# Designing a small helical binder against an amidase

The target is an amidase, an enzyme of the family that cleaves amide bonds; the sequence used here may be only one domain of it. MSLHFHHNPDGTTTGRNEATGFTVTHAEEEEVKRQLYEDAGWAYTPPPPPVPPGHHRFALVHEEFDDAGFADERYAGPRARPPEGCVPVDRGCFALECERPGKTLLDAVAGTVAEIRREHGLVMNSLGVEKPQEWFDADHKNGYAAETVAHLVLMATDRARRLGYGRKDLVRLLDAAGAE

The binder is a 70-residue miniprotein built mostly from helices. Starting sequence: MDYKKLARFAERIAYRYLHRHGFIPESYKEFLEKLNAKGGLEALIKYFEKNGGKYTVDDILDIVEKTLKQ

The predicted pose of the binder on its target:
Amino acid sequence: MSLHFHHNPDGTTTGRNEATGFTVTHAEEEEVKRQLYEDAGWAYTPPPPPVPPGHHRFALVHEEFDDAGFADERYAGPRARPPEGCVPVDRGCFALECERPGKTLLDAVAGTVAEIRREHGLVMNSLGVEKPQEWFDADHKNGYAAETVAHLVLMATDRARRLGYGRKDLVRLLDAAGAE
Amino acid sequence: MDYKKLARFAERIAYRYLHRHGFIPESYKEFLEKLNAKGGLEALIKYFEKNGGKYTVDDILDIVEKTLKQ
Repeated sequence: MSLHFHHNPDGTTTGRNEATGFTVTHAEEEEVKRQLYEDAGWAYTPPPPPVPPGHHRFALVHEEFDDAGFADERYAGPRARPPEGCVPVDRGCFALECERPGKTLLDAVAGTVAEIRREHGLVMNSLGVEKPQEWFDADHKNGYAAETVAHLVLMATDRARRLGYGRKDLVRLLDAAGAE
Repeated sequence: MDYKKLARFAERIAYRYLHRHGFIPESYKEFLEKLNAKGGLEALIKYFEKNGGKYTVDDILDIVEKTLKQ
């Protein structure tokens, strides 16, 4: 994708389509997105309304390298009885659209992952963030950075388990990186 | 190497990115129908064949965008 965003010092956002040379600057980031998507020939789906205080919106995804899709029998339990505030959806895989309580987004994700594991034995391993480096540093206003952190932790945990690393190995890495 | 399996994986990557960021309103099924009616699966298979199974998300998204605009 050839779309780029800049948050300017004056509080405006500038968007650019590298493929066409189109640029736009506007006080509202969503208006920049709307104009860029139109220039690039995409639809524009506005974000949903904010969730109530103390709740967080995120997606959980179960990623596997096999051909198991949304309808696979392994997902029958969480499909029939998802956690409260979660809706099963087909994203090319089994996914849940979640509105969950928590002090932070990470707490809400952790509680939801734990509930699904406890009730169904399934460990959700992604939030479906496909380009974590894109917009990460520029997009703190809409929670994308927090979603990216949750996504990377779940992916790292899943991969670590498959490679034979345990919780202690991951904690050692976090301590070395200065995480408190 | 199973390039068709990689191409199907790439379709999921493209859908999740495009849907998450508001580029498309379609369901996954509707997206696949539109994309593959225009040869999207074959285009992705050829991409992986040419690149020996290596990829970037940007390349996948460019192929999907080009295919959908046909």

The site on the target is mixed. One stretch is acidic, with Glu63, Glu64, Asp66 and Asp67 around the exposed ring of Phe65, and Glu130, Glu134 and Glu147 add more negative charge nearby. Arg91 and Lys131 are positive islands in it. Another stretch is greasier, centred on Trp42 with Met1, Leu3 and Tyr37 close by, and includes exposed backbone at Ala40, Ala43 and Thr45.

The binder's first helix lies along the acidic stretch. The loop after it, residues 22 to 25, enters the greasy region, where the last helix also sits. Structures and binding effects alike are computed estimates, and only experiments could confirm them.

Each candidate below carries several mutations and is compared with the parent, the best design so far.

## His19→Tyr + Pro25→Asn + Lys69→His

In the parent, the binder's His19, on the first helix, only grazes the target's Arg91. Pro25, in the loop, lightly meets Ala43 and Thr45. Lys69, on the last helix, hydrogen-bonds to the backbone of Ala40. Should I worry that these three mutations might wreck binding?

No, they are predicted to improve it, and this candidate becomes the parent. Tyr19 now packs against Arg91 and hydrogen-bonds to it, while His69 keeps the Ala40 bond and adds contact with Trp42. Asn25 does little. The likeliest gain is from aromatic rings that also carry polar groups, though the three changes aren't separated.

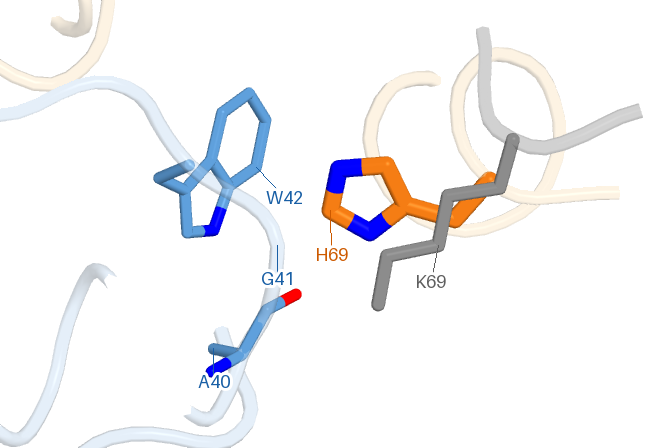
Lys69→His beside the target's Ala40, Gly41 and Trp42, with the old side chain in gray, the new one in orange and the target's residues in blue. Dashes in these pictures mark polar contacts in a single prediction; the description keeps to bonds found in a majority of the models.

## Asp58→Tyr + Glu65→Asn + His69→Gly

All three sit on the binder's last helix. Asp58 forms a salt bridge with the target's Lys131, Glu65 hydrogen-bonds to Ser2 and packs on Met1 and Trp42, and His69 holds Ala40 and Trp42. Do these mutations raise, lower or preserve binding?

They lower it, by a large predicted margin, and the parent stays. The model no longer settles on a way to dock the binder, so there are no new contacts to read. The trio removes two negative charges and a ring, a plausible cause, but the blame can't be divided.

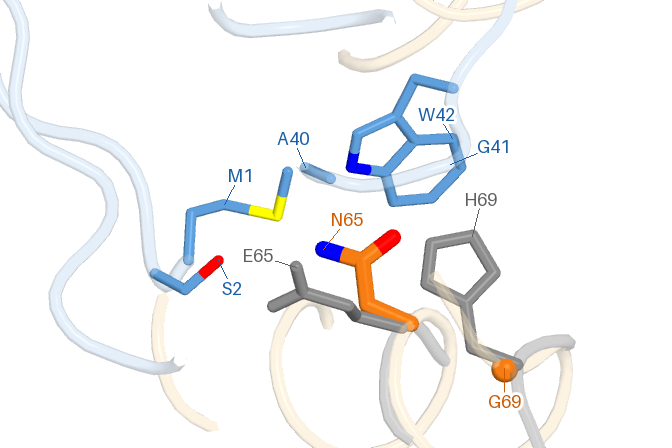
Glu65→Asn and His69→Gly, laid onto the earlier design's pose near the target's Met1, Ser2, Ala40 and Trp42.

## Tyr19→Leu + His21→Arg + His69→Lys

Tyr19 packs on and hydrogen-bonds to the target's Arg91. His21, at the end of the first helix, uses its backbone to hydrogen-bond with Tyr37. His69 touches Ala40 and Trp42. Will this set let the binder engage the target more strongly?

No, about as strongly, by prediction, so the parent is kept. Leu19 still packs on Arg91 but loses the hydrogen bond, and Lys69 keeps Trp42 but loses Ala40. Arg21 gains a salt bridge with Glu134, as opposite charges allow. That gain may offset the losses.

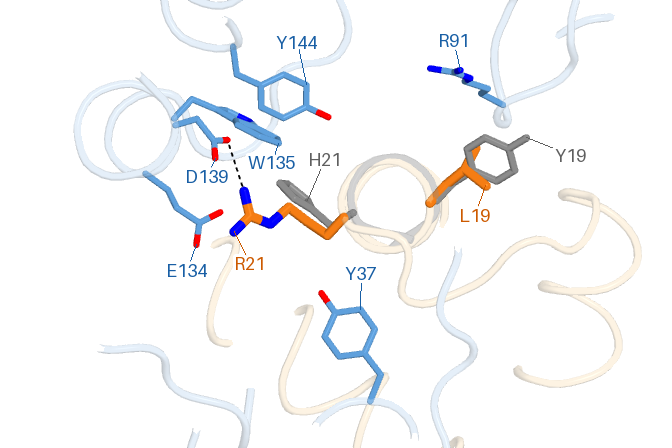
His21→Arg and Tyr19→Leu, with the target's Tyr37, Arg91, Glu134 and Trp135 nearby.

## Arg20→Leu + Leu61→Met + Leu68→Gln

Arg20, late in the first helix, forms a salt bridge with the target's Glu147, packs on Tyr144 and hydrogen-bonds to the backbone of Leu127. On the last helix, Leu61 packs on Met1 and Leu68 on Trp42. If these mutations were made, would binding suffer?

Yes, severely, according to the prediction, and the parent stands. No reliable docked arrangement emerges. Leucine can't replace arginine's charge opposite Glu147, which may be the heaviest loss, but glutamine's polarity near Trp42 could matter too.

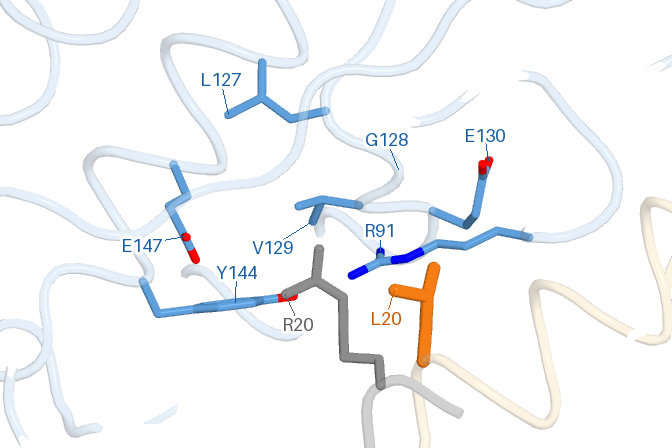
Arg20→Leu near the target's Leu127, Tyr144 and Glu147.

## Leu6→Ile + Phe9→Leu + Arg16→Glu

These three line the first helix. Leu6 packs on the target's Phe65, and Phe9 on Glu63 and Phe65. Arg16 forms salt bridges with both Glu63 and Glu130 and packs on Arg91 and Cys93. Is there reason to fear that this combination breaks binding?

Yes, binding is predicted to be much worse, and the parent is unchanged. The binder loses any well-defined placement. The most suspicious change is Arg16→Glu, which sets a negative charge against two others, though the candidate doesn't test it alone.

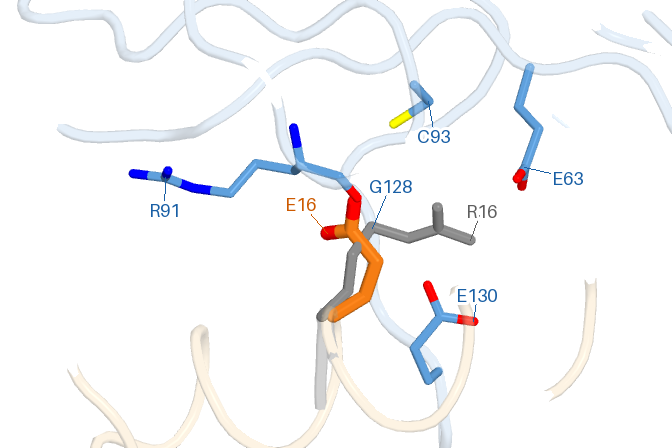
Arg16→Glu, laid onto the earlier design's pose among the target's Glu63, Arg91, Cys93 and Glu130.

## Phe9→His + Arg16→Lys + Leu61→Phe

Phe9 packs on the target's Glu63 and Phe65, Arg16 bridges Glu63 and Glu130, and Leu61 packs on Met1. Here the charge at position 16 is kept. Does the set raise, lower or preserve binding?

It lowers it, again by a large predicted margin, so the parent carries on. Lys16 keeps the salt bridge with Glu63 but loses Glu130, Arg91 and Cys93. His9 scarcely reaches Phe65, and neighbouring Lys5 and Leu6 lose their packing there as well. Phe61 still packs on Met1. The weakened contact around Phe65 and Glu130 probably explains the drop.

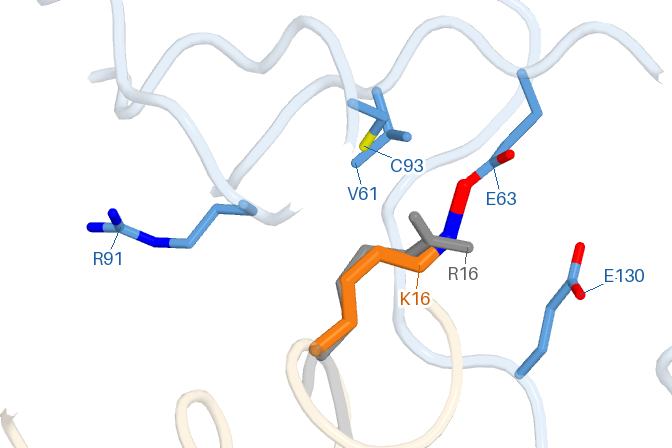
Arg16→Lys near the target's Glu63, Arg91, Cys93 and Glu130.

## Arg20→Leu + Phe23→Tyr + Tyr28→Gln

Arg20 holds the target's Glu147, Tyr144 and Leu127. Phe23, in the loop, packs on Met1, Leu3, Tyr37 and Trp42, and its backbone pairs with that of Ala43. Tyr28, on the second helix, packs on Arg91 and Gly92. Will the binder hold the target more strongly with these changes?

No, far less strongly, the model predicts, and the parent remains. Its docking is no longer defined. Arg20→Leu also appeared in an earlier failed candidate, which fits a need for positive charge there, but both times it had company.

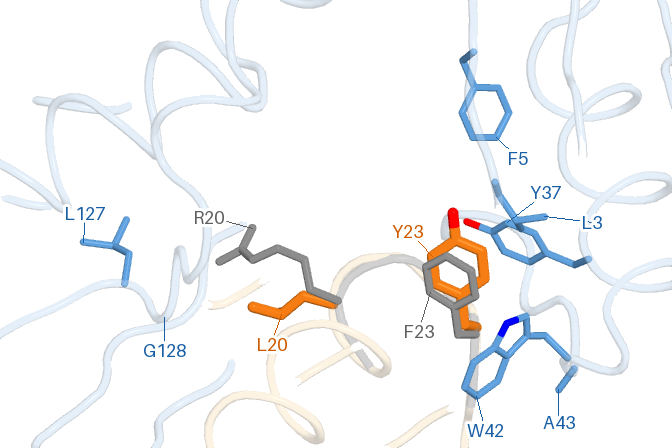
Phe23→Tyr and Arg20→Leu, laid onto the earlier design's pose near the target's Leu3, Tyr37, Trp42 and Leu127.

## Arg12→Ile + Tyr15→Phe + His69→Phe

Arg12 forms a salt bridge with the target's Glu63 and packs on Gly92. Tyr15 packs on Arg91, and His69 touches Ala40 and Trp42. If all three became hydrophobic, would binding suffer?

Yes, badly, by prediction, and the parent holds its place. Ile12 still packs on Gly92 but has no charge to offer Glu63. Phe15 keeps its contact with Arg91. Phe69 packs on Gly41 and Trp42 without the Ala40 hydrogen bond. The lost salt bridge is the likeliest culprit.

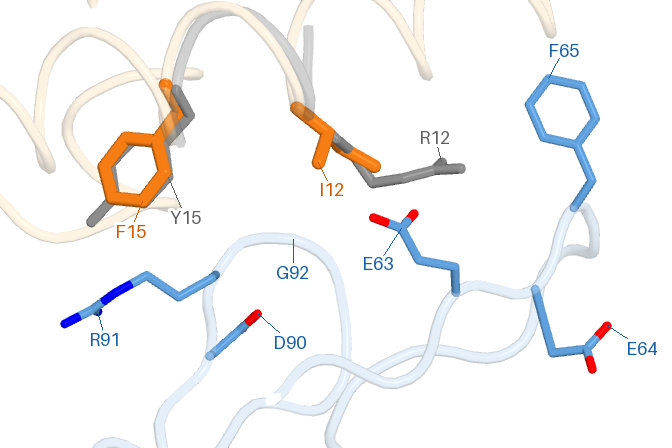
Arg12→Ile and Tyr15→Phe, with the target's Glu63, Arg91 and Gly92 nearby.

## Phe9→Tyr + Ile13→Lys + Lys46→Glu

Phe9 packs on the target's Glu63 and Phe65. Ile13, one turn along the first helix, packs on Glu130. Lys46, on the third helix, has no steady contact with the target. Might these mutations spoil binding?

No, they are predicted to strengthen it, and this candidate becomes the new parent. Tyr9 keeps both of its contacts, and Lys13 adds a salt bridge to its packing on Glu130. Arg12 also gains a hydrogen bond to the backbone of Glu64. Glu46 still touches nothing. A positive charge facing Glu130 is the clearest visible gain, though not an isolated one.

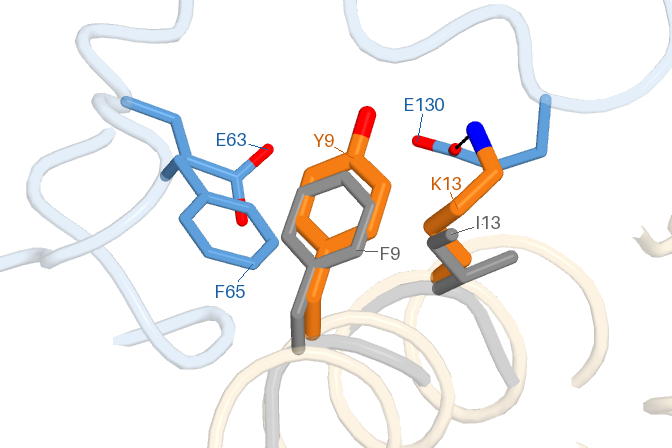
Phe9→Tyr and Ile13→Lys beside the target's Glu63, Phe65 and Glu130.

## Tyr17→His + Gly22→Asn + Tyr28→Phe

Tyr17 packs on the target's Glu130, Lys131 and Glu134 and hydrogen-bonds to Glu134. Gly22 pairs backbone to backbone with Thr45. Tyr28 packs on Arg91 and Gly92. Do these mutations raise, lower or preserve binding?

They lower it, to a plain rather than drastic degree, by prediction, so the parent stays. His17 loses Glu134, Asn22 loses the Thr45 pairing, and Phe28 keeps only Gly92. Arg12 also gives up its salt bridge with Glu63, while Tyr9 gains a hydrogen bond to that residue. Losing several polar contacts at once probably outweighs the gain.

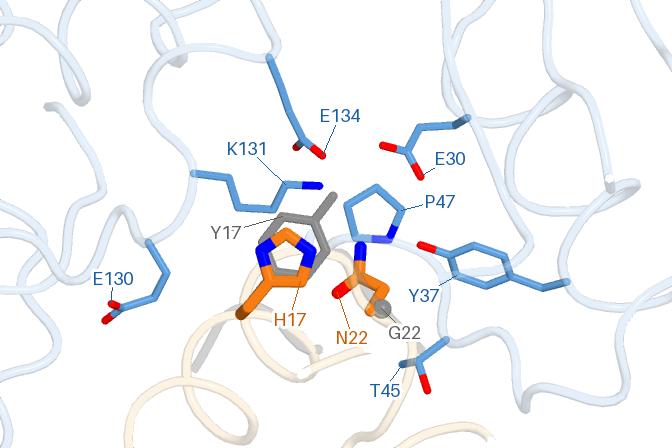
Tyr17→His and Gly22→Asn near the target's Tyr37, Thr45, Glu130 and Glu134.

## Leu18→Arg + Arg20→Glu + Leu61→Ala

Leu18 packs on the target's Trp42, Arg20 pairs with Glu147 and packs on Tyr144, and Leu61 packs on Met1. Will this version engage the target more strongly?

No, much less strongly, on the model's estimate, and the parent is kept. No dependable pose survives. Glu20 would put like charge near Glu147, a likely source of repulsion, while the other two mutations trim or replace greasy contact.

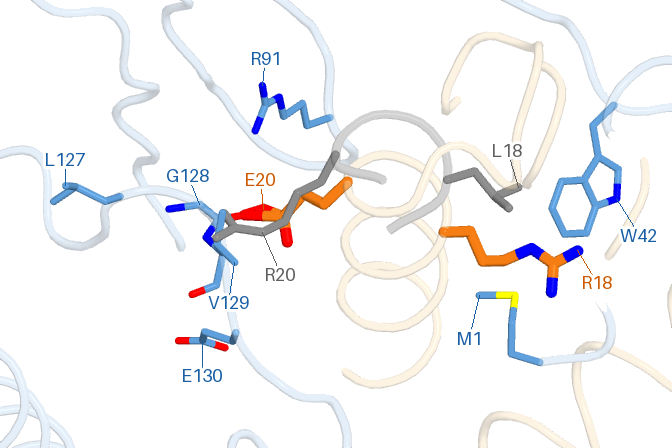
Arg20→Glu and Leu18→Arg near the target's Met1, Trp42, Leu127 and Glu130.

## Tyr9→Glu + Gly22→Tyr + Asp58→Glu

Tyr9 packs on the target's Glu63 and Phe65, Gly22 pairs with the backbone of Thr45, and Asp58 bridges to Lys131. If these were changed, would binding suffer?

Yes, heavily, the prediction says, leaving the parent in place. The complex has no trustworthy geometry. Asp58→Glu preserves the charge, so suspicion falls more on Glu9, a negative side chain placed by Glu63, or on the bulk added at Gly22.

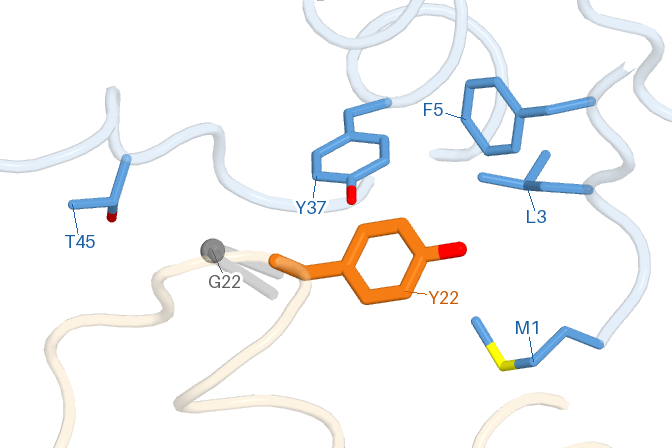
Gly22→Tyr, laid onto the earlier design's pose near the target's Met1, Leu3, Tyr37 and Thr45.

## Tyr9→Ile + Asp62→Tyr + His69→Trp

Tyr9 packs on the target's Glu63 and Phe65. Asp62, on the last helix, hydrogen-bonds to the backbone of Met1, and His69 holds Ala40 and Trp42. Should I expect these mutations to ruin binding?

Yes, a large loss is predicted, and the parent survives. Ile9 keeps Phe65 but not Glu63, and Tyr62 has no steady contact. Trp69 still packs on Trp42 and now bonds to the backbone of Gly41. Lys5 loses its salt bridge with Asp66. The damage seems to lie more in the lost polar contacts than at position 69.

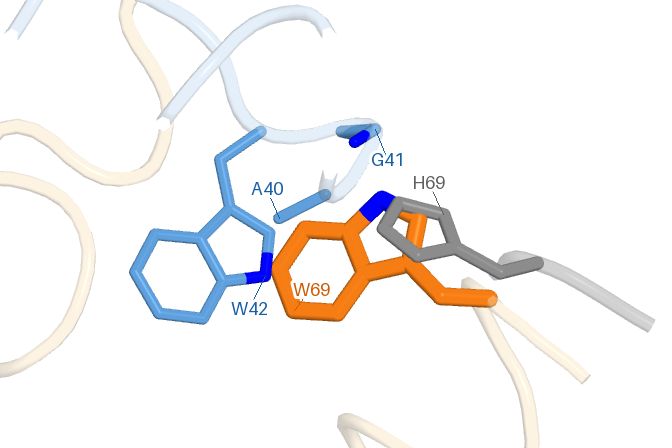
His69→Trp beside the target's Ala40, Gly41 and Trp42.

## Lys5→Arg + Gly22→Val + Phe23→Trp

Lys5, near the start of the first helix, forms a salt bridge with the target's Asp66 and packs on Phe65. Gly22 pairs with Thr45. Phe23 fills the area around Met1, Leu3, Tyr37 and Trp42 and pairs with Ala43. Does this trio raise, lower or preserve binding?

It lowers it, and by a lot, in the prediction; the parent is retained. The model can't place the binder with confidence. Arg5 keeps the positive charge, so the extra size at positions 22 and 23 is the more likely problem.

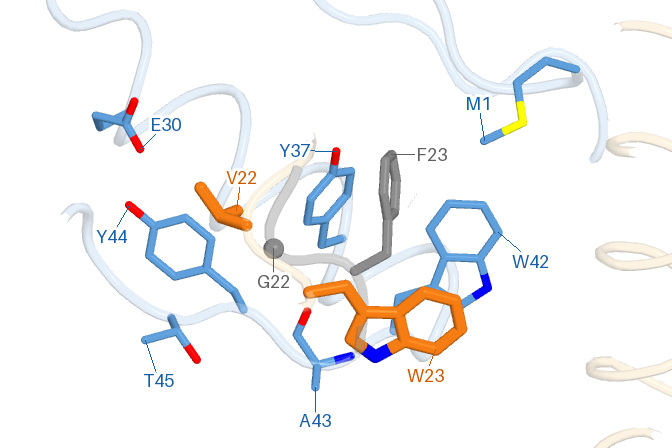
Phe23→Trp and Gly22→Val near the target's Tyr37, Trp42, Ala43 and Thr45.

## Ile24→Val + Tyr28→Arg + Asp58→Tyr

Ile24, in the loop, packs on the target's Trp42. Tyr28 packs on Arg91 and Gly92, and Asp58 pairs with Lys131. Will the binder grip the target more strongly this way?

No, far less strongly, by prediction, so the parent doesn't change. Again no firm pose is found. Arg28 would bring positive charge to Arg91, and Tyr58 removes the negative partner of Lys131. Both go against the local charges, while Ile24→Val is a mild trim.

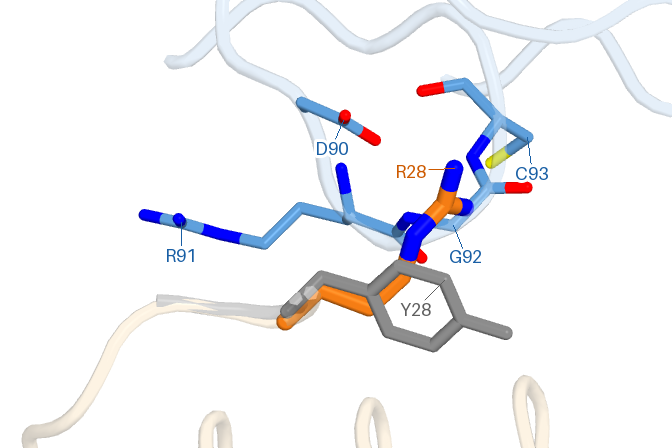
Tyr28→Arg, laid onto the earlier design's pose near the target's Asp90, Arg91 and Gly92.

## Lys13→Arg + Glu65→Ile + His69→Ser

Lys13 forms a salt bridge with the target's Glu130. Glu65 hydrogen-bonds to Ser2 and packs on Met1 and Trp42, and His69 holds Ala40 and Trp42. Would binding suffer from these mutations?

Yes, strongly, the model expects, and the parent remains. Arg13 keeps its contacts and adds a hydrogen bond to the backbone of Glu130. Ile65 reaches only Met1, Ser69 touches nothing steadily, and Phe23 loses its backbone pairing with Ala43. The loss therefore seems to come from the last helix rather than from position 13.

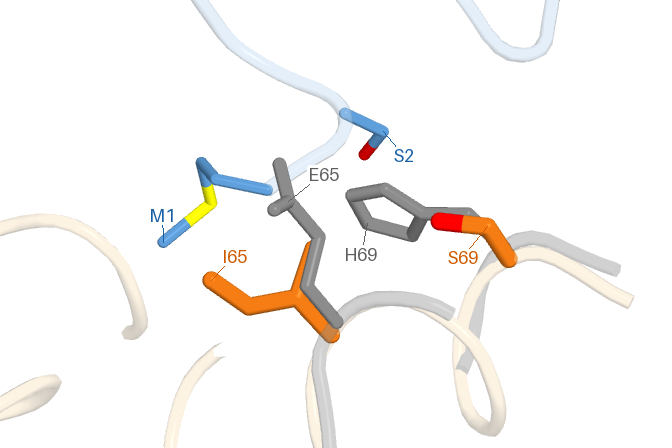
Glu65→Ile and His69→Ser, with the earlier binder laid onto the new pose near the target's Met1 and Ser2.

## Lys5→Ser + Tyr15→Trp + Glu65→Lys

Lys5 pairs with the target's Asp66 and packs on Phe65, Tyr15 packs on Arg91, and Glu65 holds Met1, Ser2 and Trp42. Could these mutations undo binding?

Yes, binding is predicted to fall sharply, and the parent keeps its place. The docked position becomes uncertain. Ser5 gives up the charge facing Asp66, and Lys65 reverses the one beside Ser2. Either could contribute, and the candidate can't say which.

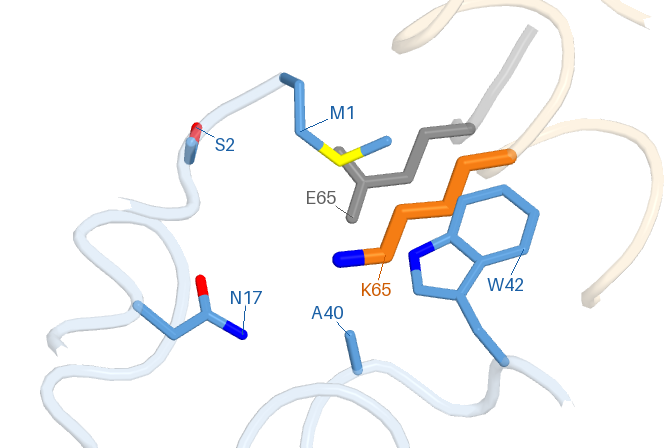
Glu65→Lys near the target's Met1, Ser2, Ala40 and Trp42.

## Leu6→Arg + Tyr17→Lys + Phe23→His

Leu6 packs on the target's Phe65. Tyr17 touches Glu130, Lys131 and Glu134, and Phe23 packs on Met1, Leu3, Tyr37 and Trp42. Do these mutations raise, lower or preserve binding?

They lower it, with a large predicted drop, and the parent stands. The model finds no convincing arrangement. Arg6 and His23 put polar groups where greasy side chains had packed, which is a reasonable explanation but an untested one.

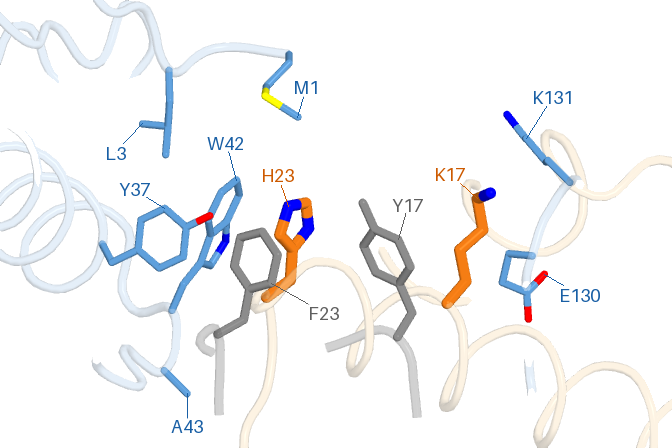
Phe23→His and Tyr17→Lys near the target's Met1, Tyr37, Trp42 and Lys131.

## The best design

The best design is the candidate with Phe9→Tyr, Ile13→Lys and Lys46→Glu, built on the earlier Tyr19, Asn25 and His69. It is predicted to bind far better than the starting design. Its sequence: MDYKKLARYAERKAYRYLYRHGFINESYKEFLEKLNAKGGLEALIEYFEKNGGKYTVDDILDIVEKTLHQ

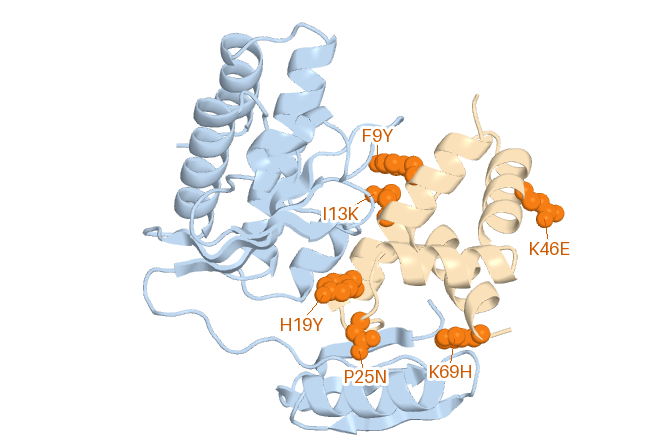
The whole complex, with the target in pale blue, the binder in pale orange and the side chains that differ from the start as orange spheres.

## What this target wants from a binder

Along the acidic stretch, the predictions favor positive side chains on the first helix: Lys5 toward Asp66, Arg12 toward Glu63, Lys13 toward Glu130, Arg16 toward Glu63 and Glu130, and Arg20 toward Glu147. Arginine looks preferable to lysine at 16, while at 13 either makes the salt bridge. Leu6 and Tyr9 cover Phe65, and every other residue tried at 9 after Tyr or Phe came with a large loss.

Around Trp42 and Met1, the predictions favor greasy side chains at 18, 23, 24, 61 and 68, with Phe23 at the centre. Gly22 is best left small. On the last helix, Asp58, Asp62 and Glu65 supply negative or hydrogen-bonding groups for Lys131, Met1 and Ser2. Tyr15, Tyr17 and Tyr28 are also best kept.

Positions 19 and 69 are less settled. Tyr19 and His69 came with a gain, yet Leu19 and Lys69, alongside Arg21, held level.

What to avoid is negative charge facing the glutamates, positive charge facing Arg91, and polar groups in the greasy patch. Because mutations always came in groups, these are leanings rather than rules for any single position.